# Designing a minibinder against an AraC/XylS-type helix-turn-helix domain

The chemical problem at this site is that greasy patches and charged side chains lie interspersed on a mostly helical surface. A binder has to cover exposed tyrosine, leucine and valine side chains while accommodating lysines, arginines and a few acids around them. The target is an HTH araC/xylS-type domain-containing protein, possibly just one domain of it, and the binder has 73 residues.

Target sequence: MIKQIGIERHNRTTQIINYINNNYEHDISLDVLADMFHISTYYLCREFKKNTNRTVVDYIKHTRIMNAERLFKETDKNVTEVATLTGFSNLTHFNRVFKEIAGVNPSQYKKLHTKS

Starting binder: MSEEEVKRRKEILEKVFRLANSPDFEDVQEAKELLDGLLDLPLSPEVKEMVKDAAEILRDAFESFEREFRAAQ

Predicted complex (target, then binder):
Amino acid sequence: MIKQIGIERHNRTTQIINYINNNYEHDISLDVLADMFHISTYYLCREFKKNTNRTVVDYIKHTRIMNAERLFKETDKNVTEVATLTGFSNLTHFNRVFKEIAGVNPSQYKKLHTKS
Amino acid sequence: MSEEEVKRRKEILEKVFRLANSPDFEDVQEAKELLDGLLDLPLSPEVKEMVKDAAEILRDAFESFEREFRAAQ
Repeated sequence: MIKQIGIERHNRTTQIINYINNNYEHDISLDVLADMFHISTYYLCREFKKNTNRTVVDYIKHTRIMNAERLFKETDKNVTEVATLTGFSNLTHFNRVFKEIAGVNPSQYKKLHTKS
Repeated sequence: MSEEEVKRRKEILEKVFRLANSPDFEDVQEAKELLDGLLDLPLSPEVKEMVKDAAEILRDAFESFEREFRAAQ
């Protein structure tokens, strides 16, 4: 029982990460996520931070930008399309977060990684 | 501290955790105001631990927004 509970808690963080990786393009509600795993929002936030050294929202933000970078490298999609496809409803916010994480704005990133 | 007081403080902290993990800066500001209000109250050891965890997450949230705003300049 206790060993199985410990395994489930470790797996829970992995399952949360998998959920984020598969759903980052949509709004992710902490209450829905906590409910899904039958824990409080407090426990969700504490456990995730302790196991990953990141907050849930920070993890989502980085996952979205990593996928935006991939889309710029692998497709011809424009900045607006990539922002939408990666879950940003506000292009100004996308530009800020992308520049924070990638070091350059999205337009410049696209130019740097376009083969043509 | 009564069980009712502990329960009320925990409910406030659950809201703090939700707001601190919001993508909206106004929500993070509200979370800080709520947490600061709790610091004026007597706190059980359990609630003190939750407050510590909330403060850590809020610090990360404010630093994240600072980086975002700096990147926009």

All structures here, and all verdicts on whether a mutation helps, hurts or preserves binding, are computed rather than measured. The binder initially docks through helices 1 and 3. A script picks the mutations, and each variant is compared with the parent sequence, meaning the best design so far. Residues belong to the binder unless labelled as the target's.

## 1. Asn21Leu/Met50Phe

Asn21Leu/Met50Phe leaves a much weaker predicted binder. In the parent, Asn21 on helix 1 rests against target Leu30 and Val57, and Met50 on helix 3 against target Tyr42. More hydrophobic side chains look reasonable for such neighbors, but the variant has no reliable docked structure, so there are no new contacts to explain the loss.

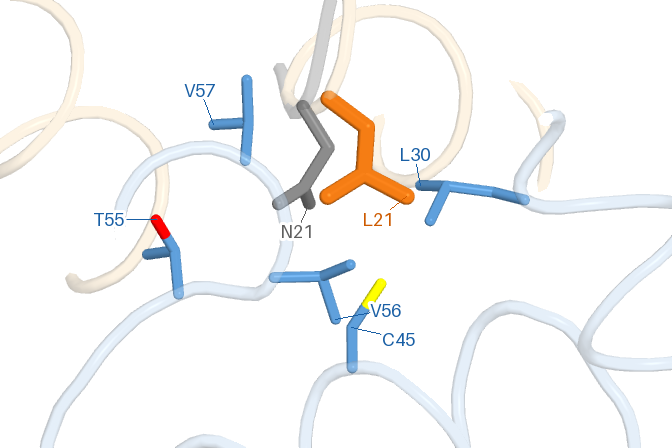
Asn21Leu, overlaid on the parent's pose near target Leu30, Val56 and Val57, with the old side chain gray, the new one orange and target residues blue. These views use one predicted model apiece and draw its polar contacts as dashes; the text follows the consensus of the predictions, so the two can differ.

## 2. Ser22Trp/Ala71Asp

Predicted binding by Ser22Trp/Ala71Asp falls far behind the parent's. Ser22, in a loop, only grazes target Val57. Ala71, at the end of helix 3, nestles against target Lys99 and Glu100 and hydrogen-bonds to Lys99 through its backbone. The variant cannot be placed with confidence. An acid beside target Glu100 is a plausible problem, as is the tryptophan's bulk.

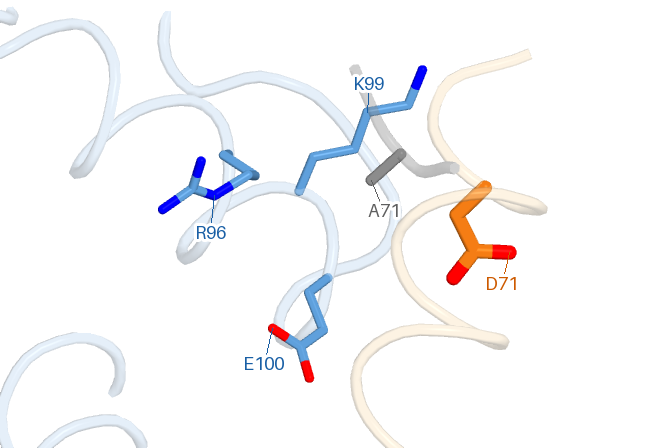
Ala71Asp with target Arg96, Lys99 and Glu100.

## 3. Met50Glu/Phe69Leu

With Met50Glu/Phe69Leu, the binder is expected to hold the target far less firmly. Glu50 still lies against target Tyr42, while Leu69 loses the phenylalanine's faint touch on target Arg96. On helix 1, Glu14 loses its packing and backbone hydrogen bond with target Tyr42. A carboxylate may be a poor substitute for methionine against that ring.

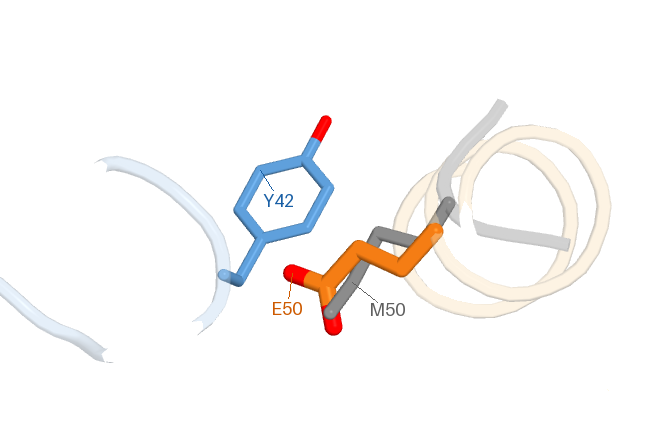
Met50Glu beside target Tyr42.

## 4. Asp24Glu/Ala72Gly

The computed effect of Asp24Glu/Ala72Gly is about neutral, and the parent is kept. Loop position 24 has no lasting target contact with either acid. Removing the Ala72 methyl reduces its packing on target Arg96 to a graze, which suggests that this contact contributes little.

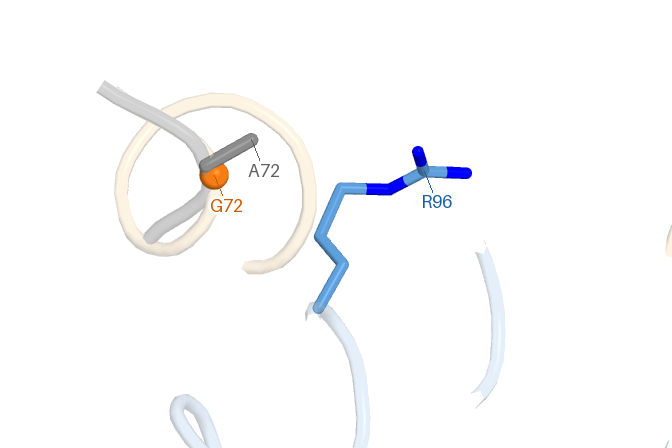
Ala72Gly beside target Arg96.

## 5. Phe17Tyr/Glu56Asn

Phe17Tyr/Glu56Asn makes the binder much weaker in the prediction. Phe17 on helix 1 sits against target Tyr42 and Cys45, whereas Glu56 on helix 3 has no regular partner in this parent. No dependable pose emerges for the variant. Pushing a hydroxyl into a nonpolar contact could be costly, though that is only an inference.

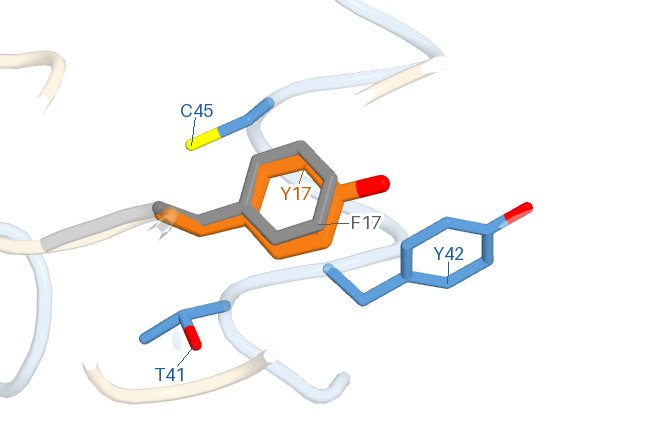
Phe17Tyr with target Thr41, Tyr42 and Cys45.

## 6. Asn21Ile/Met50Gly

Modelled binding by Asn21Ile/Met50Gly trails the parent's by a wide margin. Ile21 still meets target Leu30 and Val57, but Gly50 no longer reaches target Tyr42. Glu14 loses its backbone hydrogen bonds to target Thr41 and Tyr42, along with its packing on Thr41.

New contacts, from Asp60 to target Thr55 and from Arg67 to target Asp58, do not make up the difference. Phenylalanine, glutamate and glycine at position 50 all appear in losing variants, hinting that methionine's flexible, nonpolar chain suits this spot.

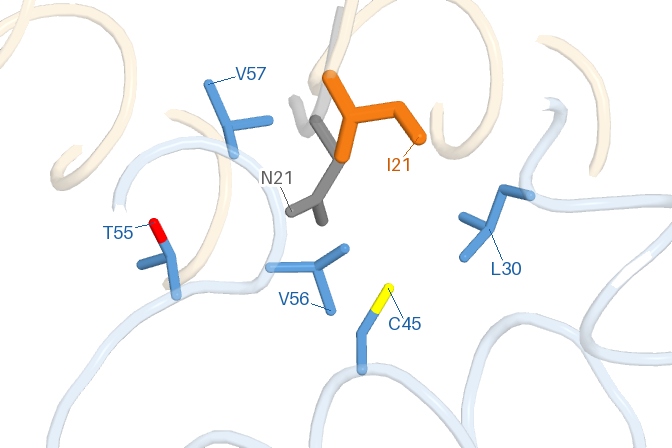
Asn21Ile with target Leu30, Val56 and Val57.

## 7. Arg18Tyr/Glu68Gln

With Arg18Tyr/Glu68Gln, the predicted grip is much looser. On helix 1, Tyr18 still touches target Asp31 but gives up arginine's salt bridge to it and the contact with target Thr41. On helix 3, Glu68 bridges to target Lys61 and Arg96, hydrogen-bonds to target His93 and touches target Val97. Gln68 instead hydrogen-bonds to Arg96 and leans on it and on target Glu100.

Neutralizing position 68 removes a like-charge approach to that glutamate, but the lost ion pairs probably matter more.

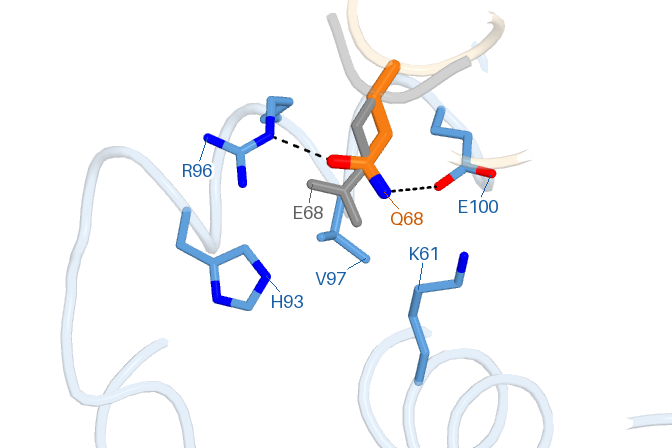
Glu68Gln among target Lys61, His93, Arg96, Val97 and Glu100.

## 8. Glu14Gly/Ala71Asn

The predicted effect of Glu14Gly/Ala71Asn is strongly unfavorable. Glu14 hydrogen-bonds to target Ser40 and to the backbone of target Thr41 and Tyr42, while also packing on the latter pair. Glycine does none of this. Asn71 keeps contact with target Glu100 but loses the hydrogen bond and packing with target Lys99. Both ends of the interface suffer, so either mutation could be responsible.

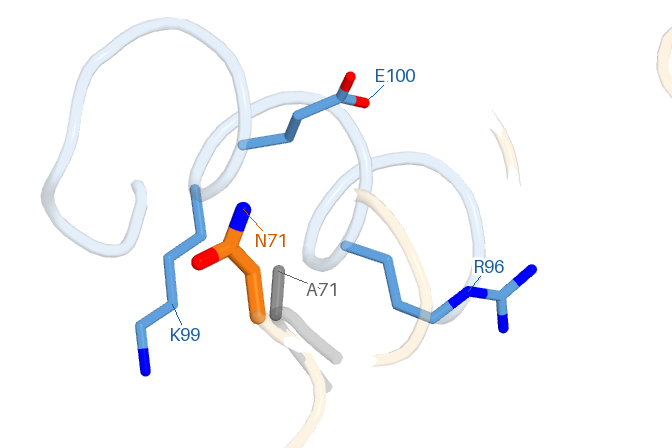
Ala71Asn with target Arg96, Lys99 and Glu100.

## 9. Pro23Glu/Glu49Gln

Pro23Glu/Glu49Gln yields a stronger predicted binder and becomes the new parent. Pro23, in the loop after helix 1, merely brushes target Val57. Glu23 forms a salt bridge with target Arg64 and lies against target His93. On helix 3, Gln49 just reaches target Tyr42, where Glu49 has no lasting contact.

The new ion pair is an attractive explanation, but neither mutation is tested alone. In this new parent, Asn21 also hydrogen-bonds to the backbone of target Val56 and Val57.

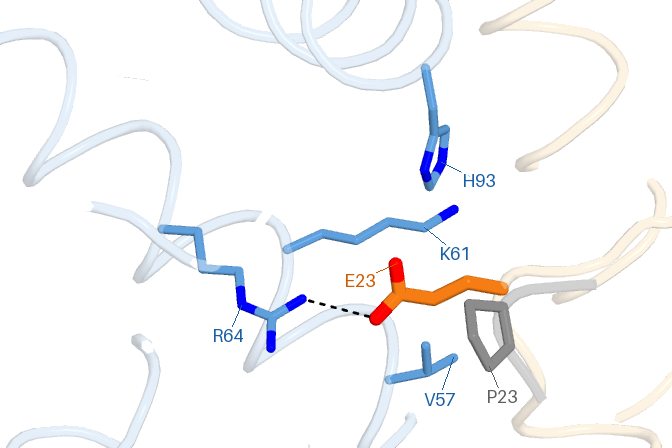
Pro23Glu with target Val57, Lys61, Arg64 and His93.

## 10. Glu14Asp/Asn21Asp

Computed binding by Glu14Asp/Asn21Asp falls short of the new parent's. Asp14, shorter by a methylene, hardly reaches target Thr41 and Tyr42 and loses the hydrogen bonds to their backbone, so reach appears to matter as well as charge.

Asp21 lies against target Leu30, Val56 and Val57 and keeps the backbone hydrogen bond to Val57, but not to Val56. Asparagine's neutral amide can both donate and accept hydrogen bonds, which aspartate, leucine and isoleucine cannot match.

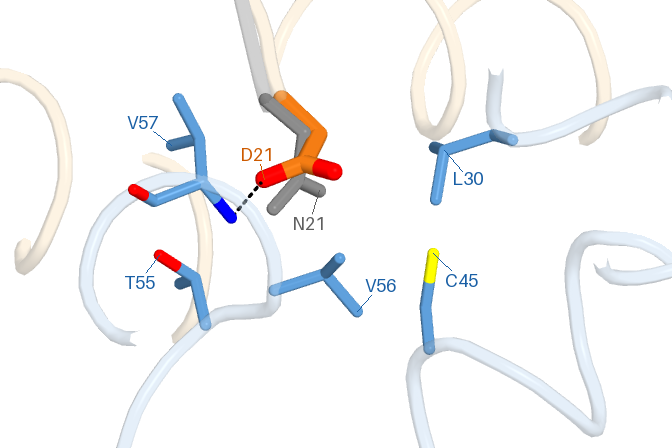
Asn21Asp with target Leu30, Val56 and Val57.

## 11. Asp53Tyr/Ala71Asp

With Asp53Tyr/Ala71Asp, the binder is predicted to hold on far more weakly. Asp53 on helix 3 hydrogen-bonds to target Tyr42 and forms a salt bridge with target Arg46, packing against both. Tyrosine removes the charge and adds bulk, while Asp71 again replaces a methyl that sits by target Lys99 and Glu100. As with the earlier Ala71Asp variant, there is no trustworthy pose to inspect.

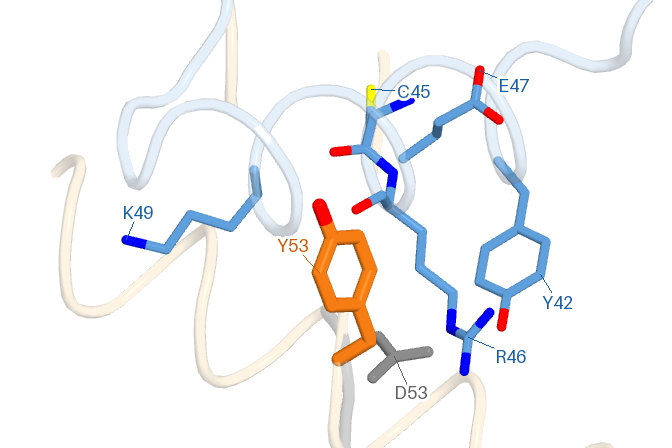
Asp53Tyr, overlaid on the parent's pose near target Tyr42, Cys45, Arg46 and Lys49.

## 12. Glu14Leu/Glu68Tyr

Glu14Leu/Glu68Tyr has a large unfavorable effect on modelled binding. Leu14 touches target Tyr42 but cannot hydrogen-bond to the target backbone. Tyr68 covers target His93, Arg96 and Val97 at the cost of the salt bridges to target Lys61 and Arg96. Asn21 also loses its backbone hydrogen bonds, and Glu23 its contact with target His93. Packing seems a poor replacement for these polar interactions.

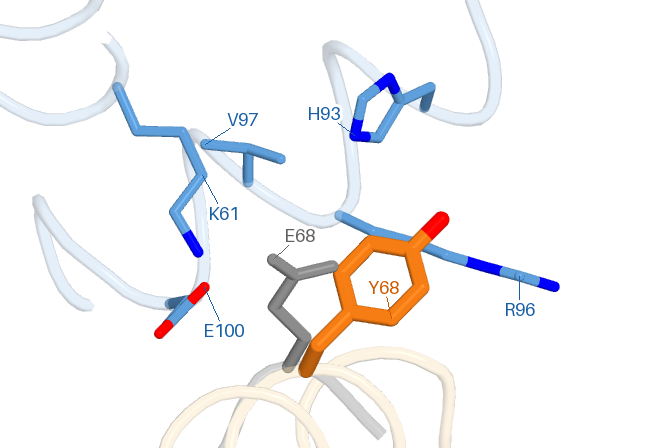
Glu68Tyr among target Lys61, His93, Arg96, Val97 and Glu100.

## 13. Gln49Glu/Asp53Glu

Gln49Glu/Asp53Glu leaves a far weaker binder, according to the prediction. Restoring Glu49 removes only a marginal touch on target Tyr42, and Glu53 keeps all of aspartate's interactions with target Tyr42 and Arg46. The contacts do not explain a loss this large.

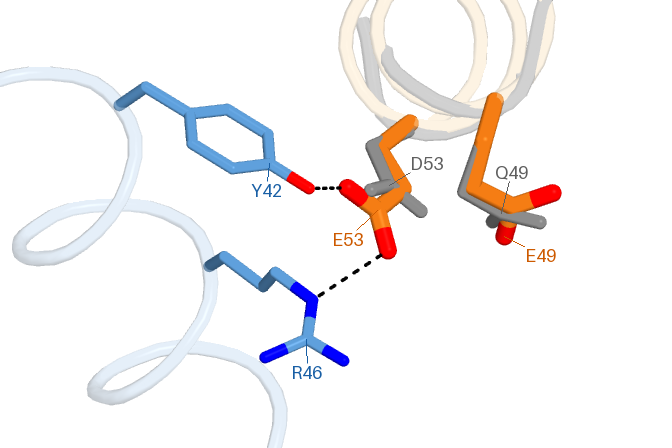
Asp53Glu and Gln49Glu with target Tyr42 and Arg46.

## 14. Asp60Glu/Ala71Gly

Expected binding by Asp60Glu/Ala71Gly is far below the parent's. Glu60 on helix 3 preserves the salt bridge to target Lys49. Gly71 keeps the backbone hydrogen bond to target Lys99 but no longer packs on it or on target Glu100.

Glu14 gains a hydrogen bond to target Thr41, yet packing is lost between Glu14 and target Tyr42, Ile57 and target Cys45, and Arg67 and target Glu100. Alanine at 71 may offer both a close fit and helix stability, which would also account for the aspartate and asparagine results.

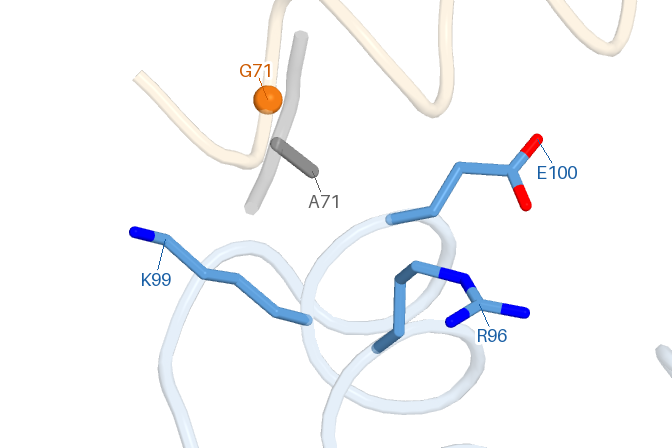
Ala71Gly with target Arg96, Lys99 and Glu100.

## 15. Arg9Gln/Arg18Leu

With Arg9Gln/Arg18Leu, the binder is predicted to hold the target more firmly, and both mutations carry forward. Position 9 on helix 1 makes no steady contact before or after. Leu18 trades the salt bridge to target Asp31 for packing on target Leu30 and Asp31. Leucine against leucine is sensible chemistry, but removing positive charge could also help against this rather basic site.

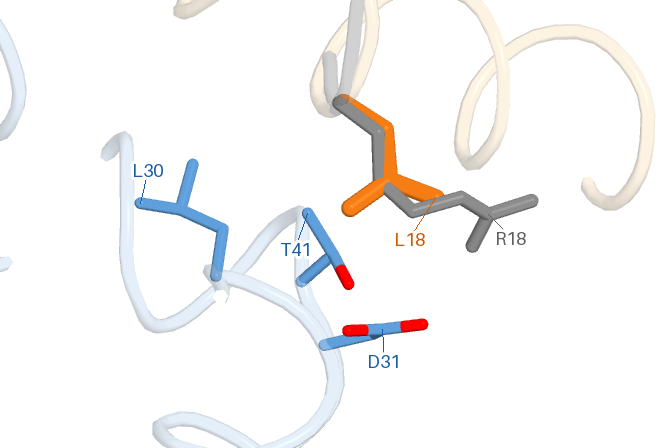
Arg18Leu with target Leu30, Asp31 and Thr41.

## 16. Leu18Arg/Glu56Asp

Leu18Arg/Glu56Asp has essentially no computed effect, so the parent stays. Arg18 recovers the salt bridge to target Asp31 and gives up the packing on target Leu30. Glu56 rests on target Lys49 in this parent, and the shorter Asp56 scarcely reaches it. Since arginine returns without an evident penalty, the preceding gain cannot safely be credited to Leu18 alone.

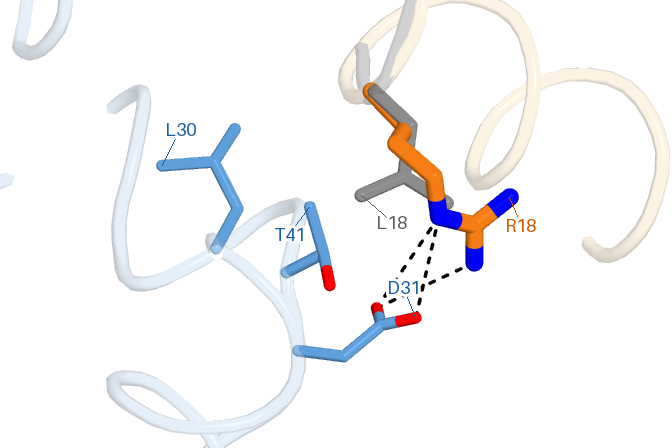
Leu18Arg with target Leu30, Asp31 and Thr41.

## 17. Glu3Pro/Glu56Asp

Glu3Pro/Glu56Asp gives an about equally good predicted binder and is not adopted. Position 3, at the start of helix 1, stays clear of the target. Asp56 again makes only glancing contact with target Lys49. That packing looks dispensable, which makes it less likely that Asp56 masks an effect of Arg18 in the previous variant.

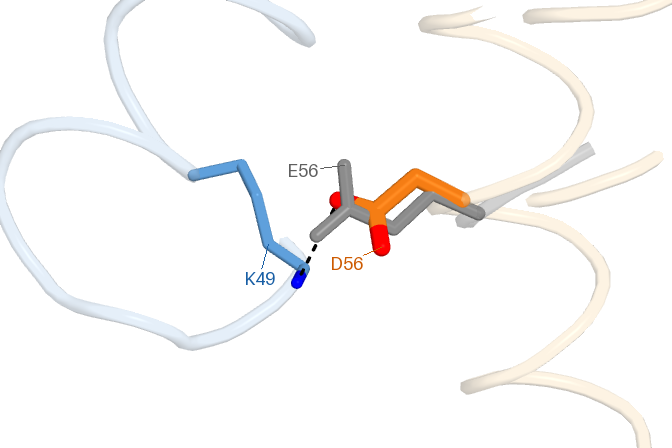
Glu56Asp beside target Lys49.

## 18. Phe69Arg/Ala72Gly

Predicted binding by Phe69Arg/Ala72Gly resembles that of the parent, which is retained. Neither side chain at 69 engages the target steadily, and Gly72 again all but loses target Arg96. Arg67 gains a salt bridge to target Asp58, while Asn21 loses its hydrogen bond to the backbone of target Val57. The tolerance at 69 points to Met50Glu as the likelier culprit in variant 3.

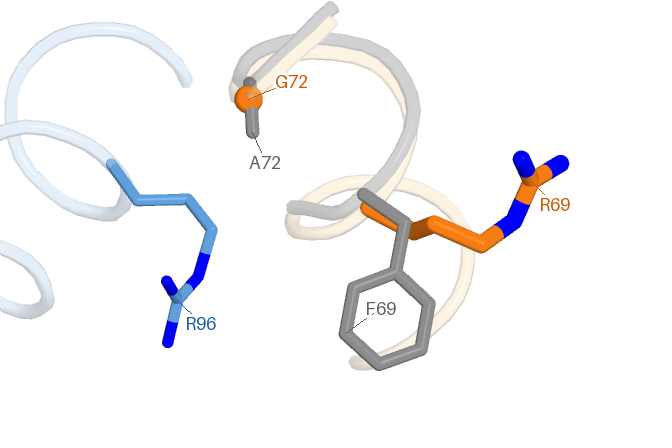
Ala72Gly and Phe69Arg with target Arg96.

## 19. Arg67Asp/Ala72Asp

With Arg67Asp/Ala72Asp, the modelled hold on the target is much weaker. Arg67 on helix 3 forms a salt bridge with target Glu100, and Asp67 puts a like charge there instead. Asp72 touches target Arg96 as alanine does, without gaining a salt bridge. Asn21 also loses its hydrogen bond to target Val57. Repulsion at position 67 is the simplest reading.

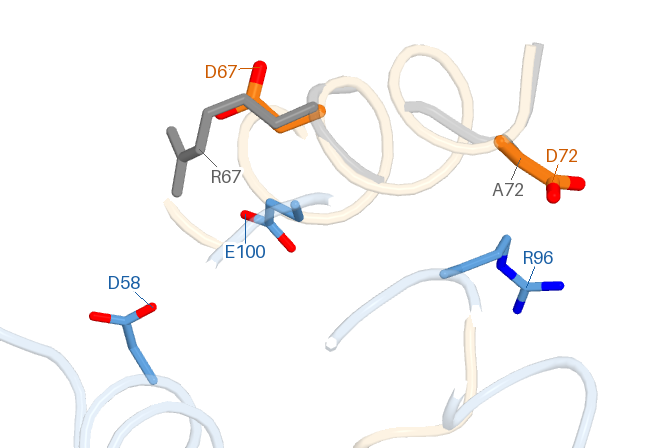
Arg67Asp and Ala72Asp with target Asp58, Arg96 and Glu100.

## What the predictions favor against this target

The best design is variant 15, carrying Arg9Gln/Arg18Leu/Pro23Glu/Glu49Gln. It is predicted to bind far better than the start, with a confidently modelled interface.

Final binder: MSEEEVKRQKEILEKVFLLANSEDFEDVQEAKELLDGLLDLPLSPEVKQMVKDAAEILRDAFESFEREFRAAQ

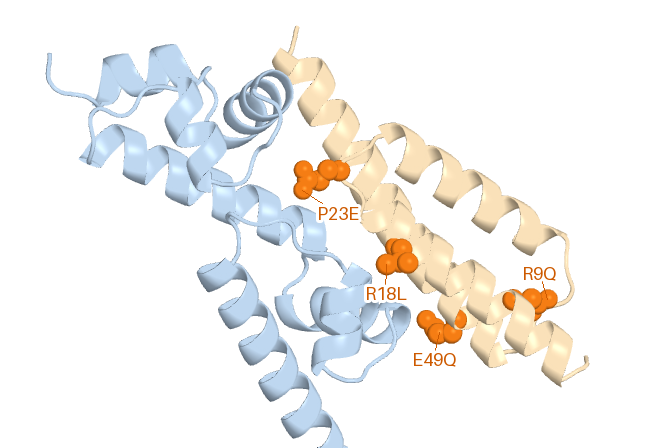
The final complex, with the target pale blue, the binder pale orange and side chains that differ from the start shown as orange spheres.

Because mutations come in pairs, preferences at individual positions remain inferences. Around target Tyr42 and Cys45, the predictions favor nonpolar packing from Phe17, Met50 and the untested Ile57. They also favor precise polar groups: Glu14 to reach the backbone of target Thr41 and Tyr42, and Asn21 to meet the backbone of target Val57.

The favored charge pattern pairs Glu23 with target Arg64, Asp53 with target Arg46, Asp60 with target Lys49, and Glu68 with target Lys61 and Arg96. Target Glu100 calls for a positive Arg67, with a small Ala71 nearby. Position 18 accepts leucine or arginine, and positions 3, 24, 56, 69 and 72 tolerate at least some change.

The models argue against swapping these polar anchors for hydrophobic groups, putting acids at 67 or 71, or using glycine at 14, 50 or 71. Even exchanges between aspartate and glutamate at 14, 53 and 60 appear only in variants with weaker predicted binding, so keep the side-chain length as well as the charge.